# Designing a minibinder against a DUF374 domain-containing protein

The target is a DUF374 domain-containing protein from Alphaproteobacteria, possibly just one domain of it. Its site combines a helical face with neighboring strands and loops.

Target sequence: MKAKNIKINKMIKPYIKRIVKLKFFRNFLCFIAANYIRLVYYSSSWELIGFEDPSRYIDNKKPFIIAFWHGRLLMLPFVWDKKKLLHLLISRHNDGELISKTVKYFGLRSVRGSTKKGGAEALRNMVRFLRSGDWVGISPDGPHGPRMEASEGIAHVSRLANVPIFPIVYSSNKFKTLNTWDRFLIPFPFCKGVFIWGDEISPPKSSSENDIEFTRKRVELELNKISTLADKKFIKFSKKNNE

Starting binder, 64 residues: QKTKSEKFDEYFNKIVEDPNDPKIKKIRKIAKEIFNLLFGDDDGGDDDGVIKFLVILLYIFLEM

This is the structural model for those sequences.
Amino acid sequence: MKAKNIKINKMIKPYIKRIVKLKFFRNFLCFIAANYIRLVYYSSSWELIGFEDPSRYIDNKKPFIIAFWHGRLLMLPFVWDKKKLLHLLISRHNDGELISKTVKYFGLRSVRGSTKKGGAEALRNMVRFLRSGDWVGISPDGPHGPRMEASEGIAHVSRLANVPIFPIVYSSNKFKTLNTWDRFLIPFPFCKGVFIWGDEISPPKSSSENDIEFTRKRVELELNKISTLADKKFIKFSKKNNE
Amino acid sequence: QKTKSEKFDEYFNKIVEDPNDPKIKKIRKIAKEIFNLLFGDDDGGDDDGVIKFLVILLYIFLEM
């Protein structure tokens, strides 16, 4: 009986150590990712544009939806006050678990969406969080694009919760983009960057297709406008350096 | 009949801008070692999402 128990422990211990090592390394990668995002932020200089109206909503405890393009999400943790709960809609399968663990280091929460069963449930949960006094973040071109084209879901959440939408973008003078569908932008440390908040977008007046489409189009146009403005700030800087 | 290693290389080289750059080749080697260590025994899940995450994590060090 003792020899059998010793043999079982010898067989199980290496397997348990491997499982614990894998969990530790995965958590360690998310910790490193979070601290690398901090490195990019604190090693760089950042300009903040257009925050007056969003800050007024935050100070008055009035929730809103943050809209951002999927490819411009990396620096999002630094546009938000940790004292207020922000729930991000994160795609269910791709990099979702690693992203969820990473943003948790910044006090952000996540809602996981499913294209089959969880689509309506994720939308209801976002509305519930907004009605309870929290904020939500939605990438209206995610999880599968097309890039920089807004879907209707964000307009439905805005109408049902009766809250406005504020677009946000970031850009920098030192970055690379990936050849992914979202052209994911990776800013580098020791850069000059900008955060631009766009104009307030009122909720749809009704559930009619025309009113939903009007808001959807406003989100798309405003996000694309501020994306262009953010990127252009560094084209002018680049031209000045080409003397 | 692509191996997991060959799928890694294919997707990595697809998503980076200059896969033949020596700095990018170093990042690929490091990312592949991490991927094999942590995700090499997984048959399921979204390997492309994990590869993208590792590329994002390591790409920032390219400039430094």

All structures and binding changes here are computed, not measured in the lab. Mutations are always in the binder, and each candidate is built on and compared with the baseline, the best design so far.

## Helix 3 and the flanking helices

The first candidate combines K52L with I60V and is predicted to be harmless. In helix 3, K52 lies against the target's T180 and F184 and forms a salt bridge with D182, whereas leucine finds no lasting partner. V60 keeps the contact with target Y36 and adds I186. The binder shifts, trading some contacts for others, which may even things out. The baseline stays.

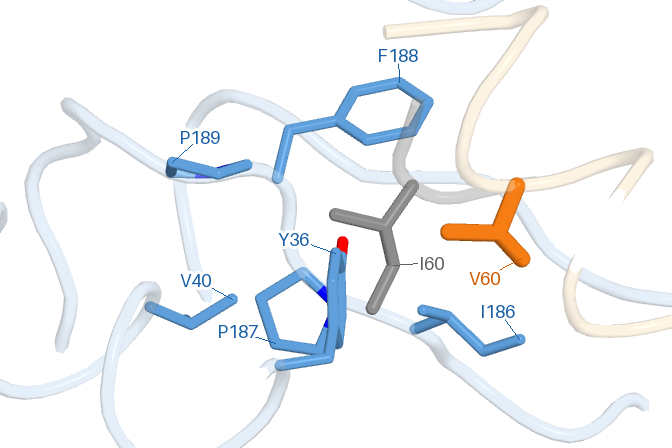
I60V near target Y36, I186 and F188, with the old side chain gray, the new one orange and target residues blue. These views use one predicted model apiece and draw its polar contacts as dashes; a bond that most other predictions lack is treated as absent in the text.

Pairing Y59W with I60V is predicted to impair binding severely. Y59 normally rests on the target's K176, L178 and I186, right beside the binder's contact with Y36. With one side chain enlarged and its neighbor shortened, no reliable bound arrangement emerges, and neither mutation can be blamed alone.

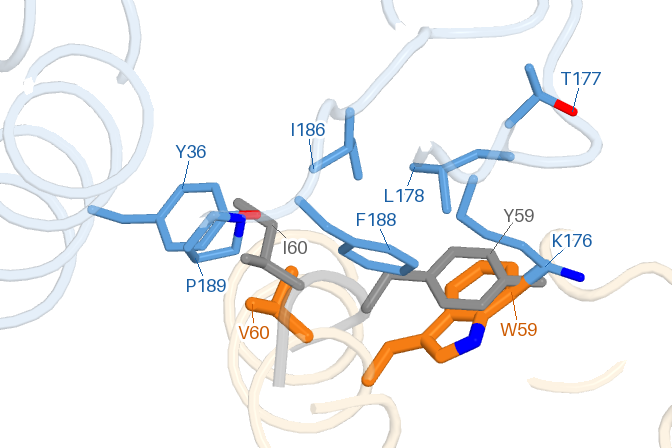
Y59W and I60V with target Y36, K176, L178 and I186.

I15F with F39V gives a much poorer predicted binder. In helix 1, I15 touches target T180 and makes a backbone hydrogen bond with N179, while F39 in helix 2 leans on target R26. The candidate cannot be placed with confidence. Extra bulk at one position or lost bulk at the other could be responsible.

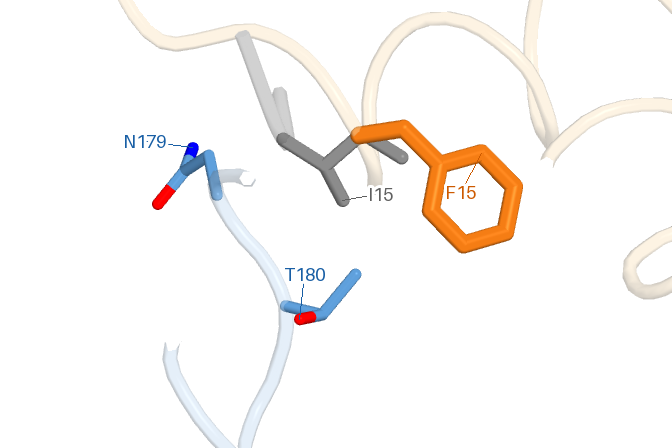
I15F beside target N179 and T180.

K14I together with F53L is predicted to improve binding. Position 14 only grazes target N179 either way. F53 sits against the target's C30, A33 and L98, whereas the smaller leucine meets L29 and L98. The binder settles differently: its F39 and V50 reach target F25, and its D47 pairs with R26, although a few contacts go, including E17's salt bridge with target K176. Leucine may permit a better seating on the helical face, but its effect is not isolated. Both mutations enter the baseline.

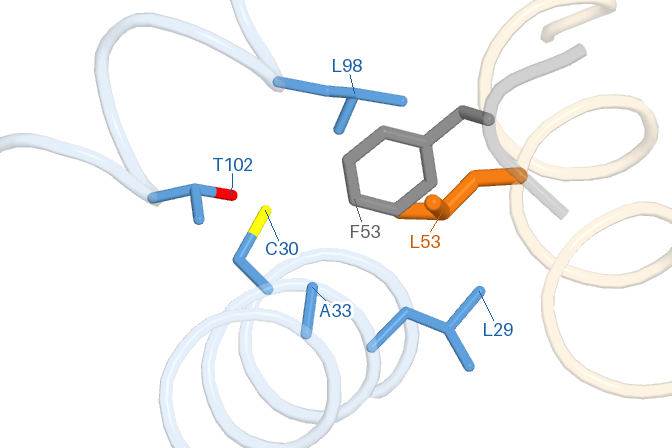
F53L among target L29, C30, A33 and L98.

## The acidic loop and the edges of the interface

D42E plus E63G is predicted to be very harmful. In the new baseline, loop residue D42 forms a salt bridge with target K21, and E63 forms one with K176 while also touching F188. The candidate has no dependable placement. Glutamate preserves the charge at 42, whereas glycine removes a side chain and tends to loosen helices, so E63G is the likelier suspect, though unproven.

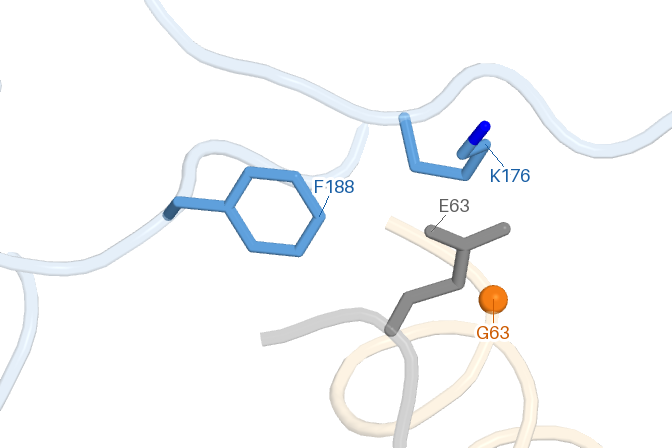
E63G, overlaid on the earlier design's pose, with target K176 and F188.

The candidate carrying L38I and M64Y is a far poorer predicted binder. Position 38 in helix 2 still touches target F25. The terminal M64, however, nestles against the target's Y36, F188 and P189, and tyrosine holds none of these contacts. Binder E63 also loses F188. Flexible methionine probably fits this corner better than a rigid ring, although L38I may contribute.

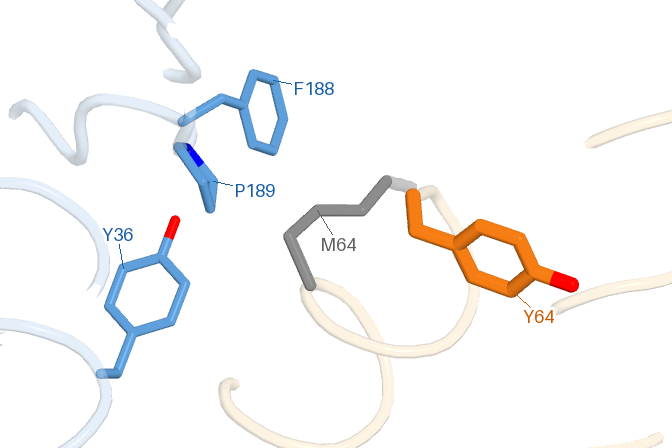
M64Y near target Y36, F188 and P189.

I15N alone is predicted to impair binding sharply. I15 hydrogen-bonds to target N179 through its backbone, which asparagine could do too, so the contacts do not explain why a credible complex disappears. Since the candidate with phenylalanine here also fares badly, isoleucine's size and hydrophobicity may help position this end of helix 1.

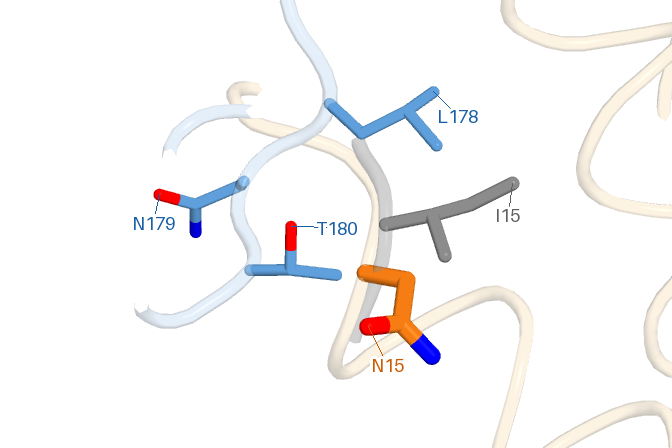
I15N, superimposed on the earlier design's pose, with target L178, N179 and T180.

Combining K52N and F61R is predicted to be strongly harmful. K52 now forms a salt bridge with target D95, and F61 lies on target I32 and Y36. Asparagine removes the pairing charge, while arginine brings a charge to a hydrophobic surface. Either might account for the uncertain placement that results.

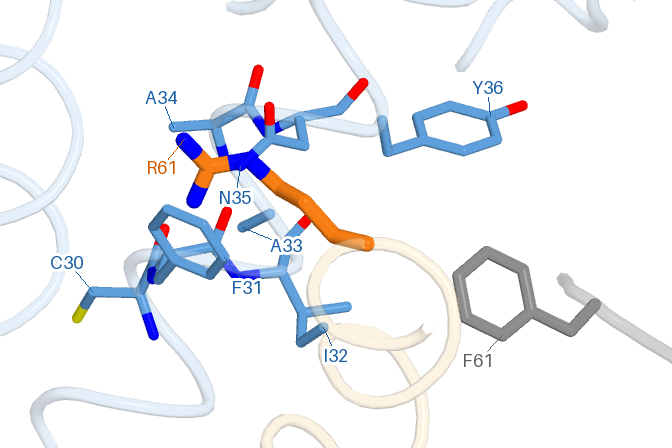
F61R, overlaid on the earlier design's pose, near target I32 and Y36.

D42I is predicted to be helpful. Aspartate offers a salt bridge with target K21, while isoleucine lies against K21, L22 and F25, and the adjacent binder D43 comes to rest on target R18. Covering hydrophobic surface seems to be worth more here than an ion pair that competes with water. D42I joins the baseline.

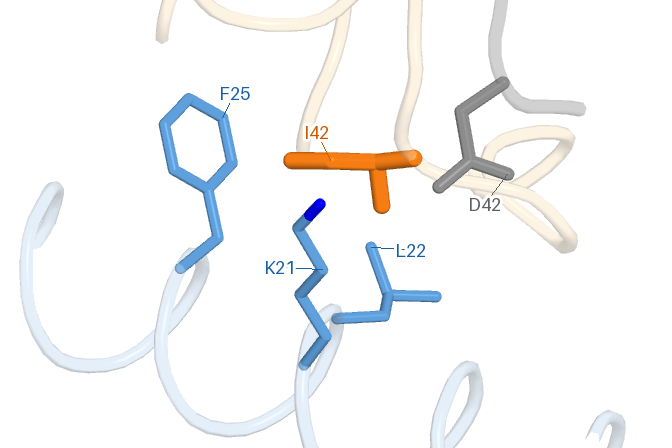
D42I with target K21, L22 and F25, the old binder superimposed on the new pose.

## Contacts around target N179 and R26

I14K with V55T yields a better predicted binder. Isoleucine at 14 merely brushes target N179, whereas the restored lysine hydrogen-bonds to it in a contact involving the backbone. Position 55 in helix 3 has no consistent target partner as valine or threonine. The hydrogen bond is a plausible cause, but a more polar residue at 55 could matter too. Both are carried forward.

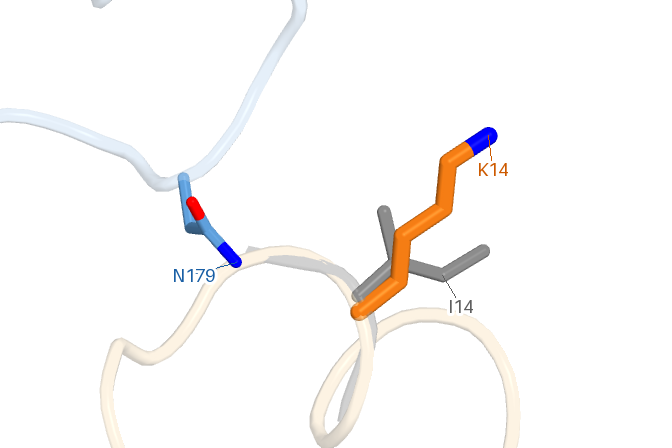
I14K beside target N179.

D47A is predicted to do serious harm to binding. This loop aspartate touches target L22 and forms a salt bridge with R26, and with alanine there is no convincing bound pose. As the only mutation, it suggests that the charge pair helps anchor the loop, or that aspartate helps shape it.

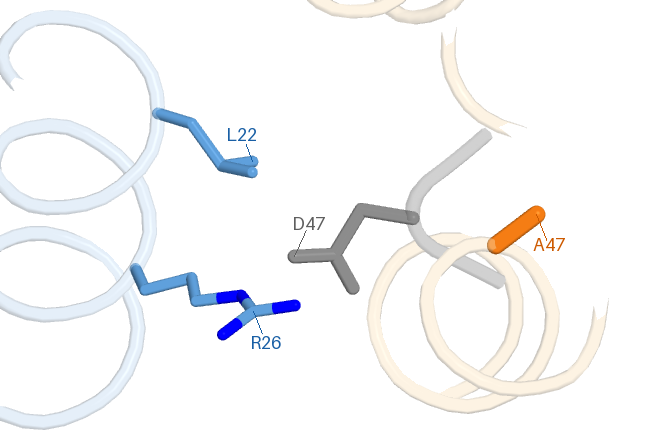
D47A near target L22 and R26.

Together, I42D and V50D are predicted to impair binding. D50 retains valine's contacts with target F25 and R26 and even adds a salt bridge with R26. But D42 leaves L22 and F25 and hardly reaches K21. Binder L38 and L54 also lose target F25, and D43 loses its packing against R18. The extra salt bridge apparently cannot make up for the lost packing, though V50D's own effect is unknown.

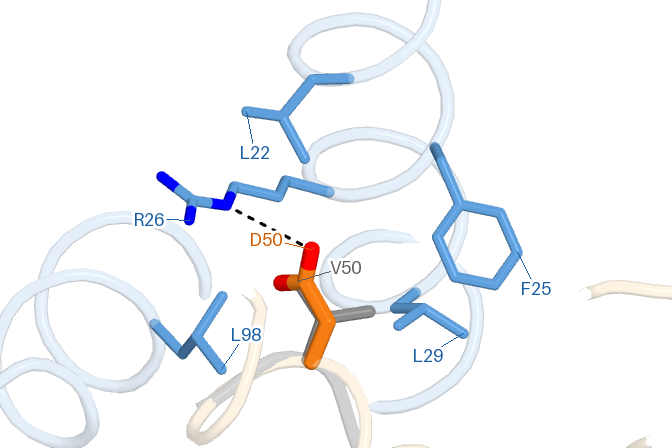
V50D among target L22, F25, R26 and L29.

## The target's strands and helical face

On the present baseline, K52L with I60V is predicted to be harmful. Leucine gives up K52's salt bridge with target D95 and gains nothing. I60 by now touches the target's Y36, K176, I186 and F188, while valine reaches only Y36 and I186, and binder E63 loses F188 as well. The same pair is tolerated in the starting design, so its cost probably reflects how helix 3 now sits.

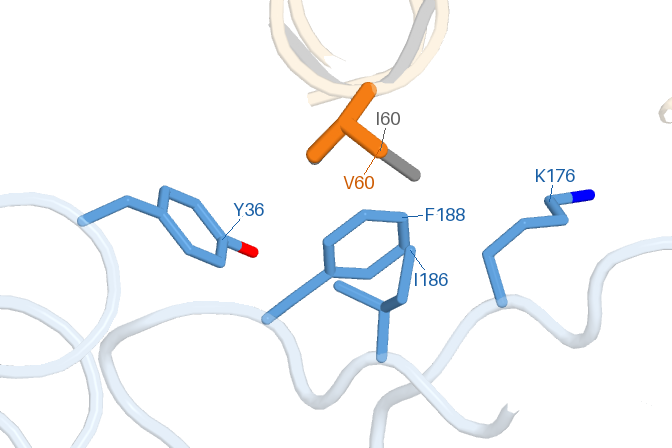
I60V with target Y36, K176, I186 and F188.

L38E makes a much poorer predicted binder. L38 rests on the ring of target F25, and with glutamate no trustworthy complex is found. A carboxylate is costly to bury against an aromatic face, and it may also disturb the binder's own helix packing.

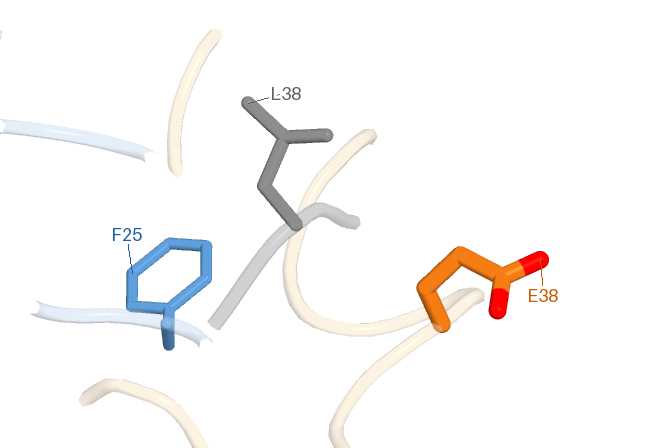
L38E, overlaid on the earlier design's pose, beside target F25.

Y59W by itself is predicted to be harmless. Tryptophan touches target K176 and L178 just as tyrosine does, so the larger ring seems to fit without adding anything, and Y59 stays. Its poor showing alongside I60V may come from that pairing or from the older baseline.

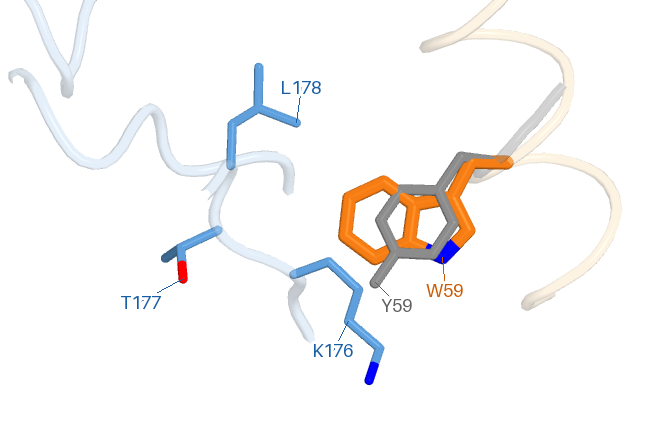
Y59W with target K176, T177 and L178.

D43Y is predicted to impair binding greatly. D43 engages target R18 through a salt bridge, a backbone hydrogen bond and side-chain packing, and the tyrosine candidate cannot be positioned reliably. Losing the charge while adding bulk is the likely cause. Adjacent loop positions can evidently need quite different chemistry.

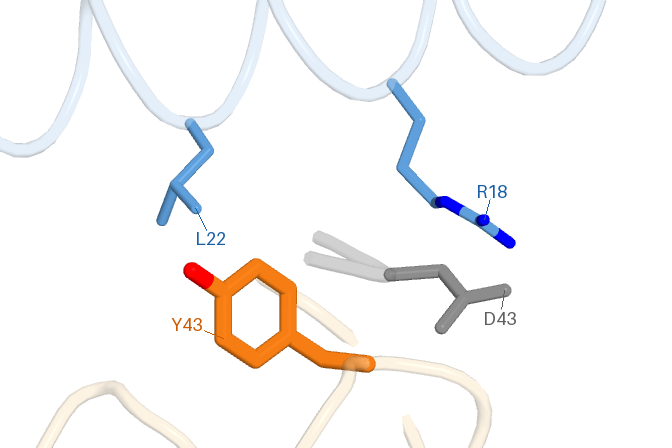
D43Y, superimposed on the earlier design's pose, near target R18 and L22.

K14E with I42D is a poorer predicted binder. E14 only skims target N179, losing the hydrogen bond. D42 has no stable contact in place of isoleucine's with target K21, L22 and F25, and binder D43 again loses its packing on R18. Undoing D42I could suffice to explain this, so the share due to K14E is unclear.

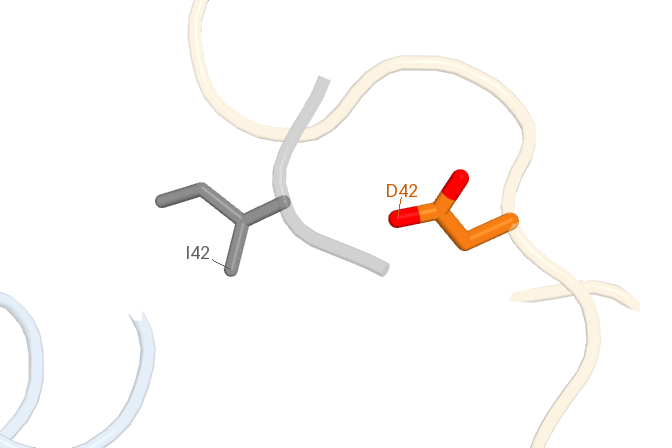
I42D, with the old binder superimposed on the new pose and no target residue close enough to draw.

## The interface as a whole

The best design is the baseline established by I14K and V55T. It differs from the start by D42I, F53L and V55T, with position 14 back to lysine. It is a far better predicted binder than the starting design, with a confidently modelled interface.

Final binder: QKTKSEKFDEYFNKIVEDPNDPKIKKIRKIAKEIFNLLFGDIDGGDDDGVIKLLTILLYIFLEM

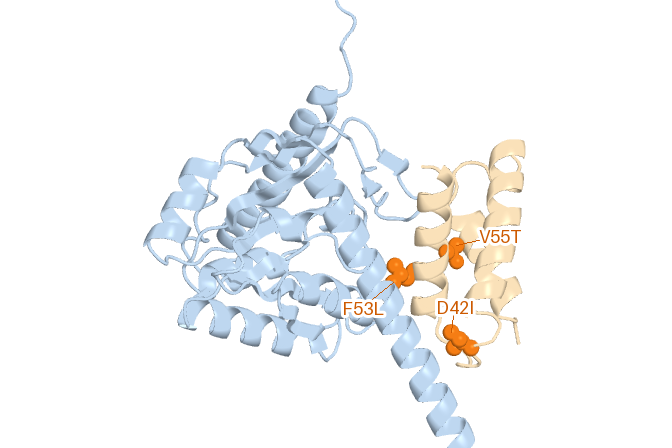
The final complex, with the target pale blue, the binder pale orange and side chains that differ from the start as orange spheres.

The predictions favor hydrophobic coverage of the target's helical face. Binder L38, F39, I42, V50 and L54 surround target F25, while L53 meets L29 and L98. Further along helix 3, binder I60, F61 and M64 cover target Y36 and nearby hydrophobic residues, and position 59 accepts tyrosine or tryptophan against K176 and L178.

Around this core, they favor matched charges, with the clearest support for binder D43 against target R18 and D47 against R26. Binder K52 with target D95 and E63 with K176 also look worth keeping, though they change only in double mutants. Binder K14 and I15 hold target N179 through hydrogen bonds involving the backbone.

The predictions argue against acidic residues at binder positions 38 and 42, asparagine at 15, and removing the aspartates at 43 and 47. Less certainly, they disfavor shortening I60, putting a charge at 61 or placing tyrosine at 64. Overall, they favor nonpolar side chains over the target's F25 and Y36, and acidic ones facing its two flanking arginines, R18 and R26.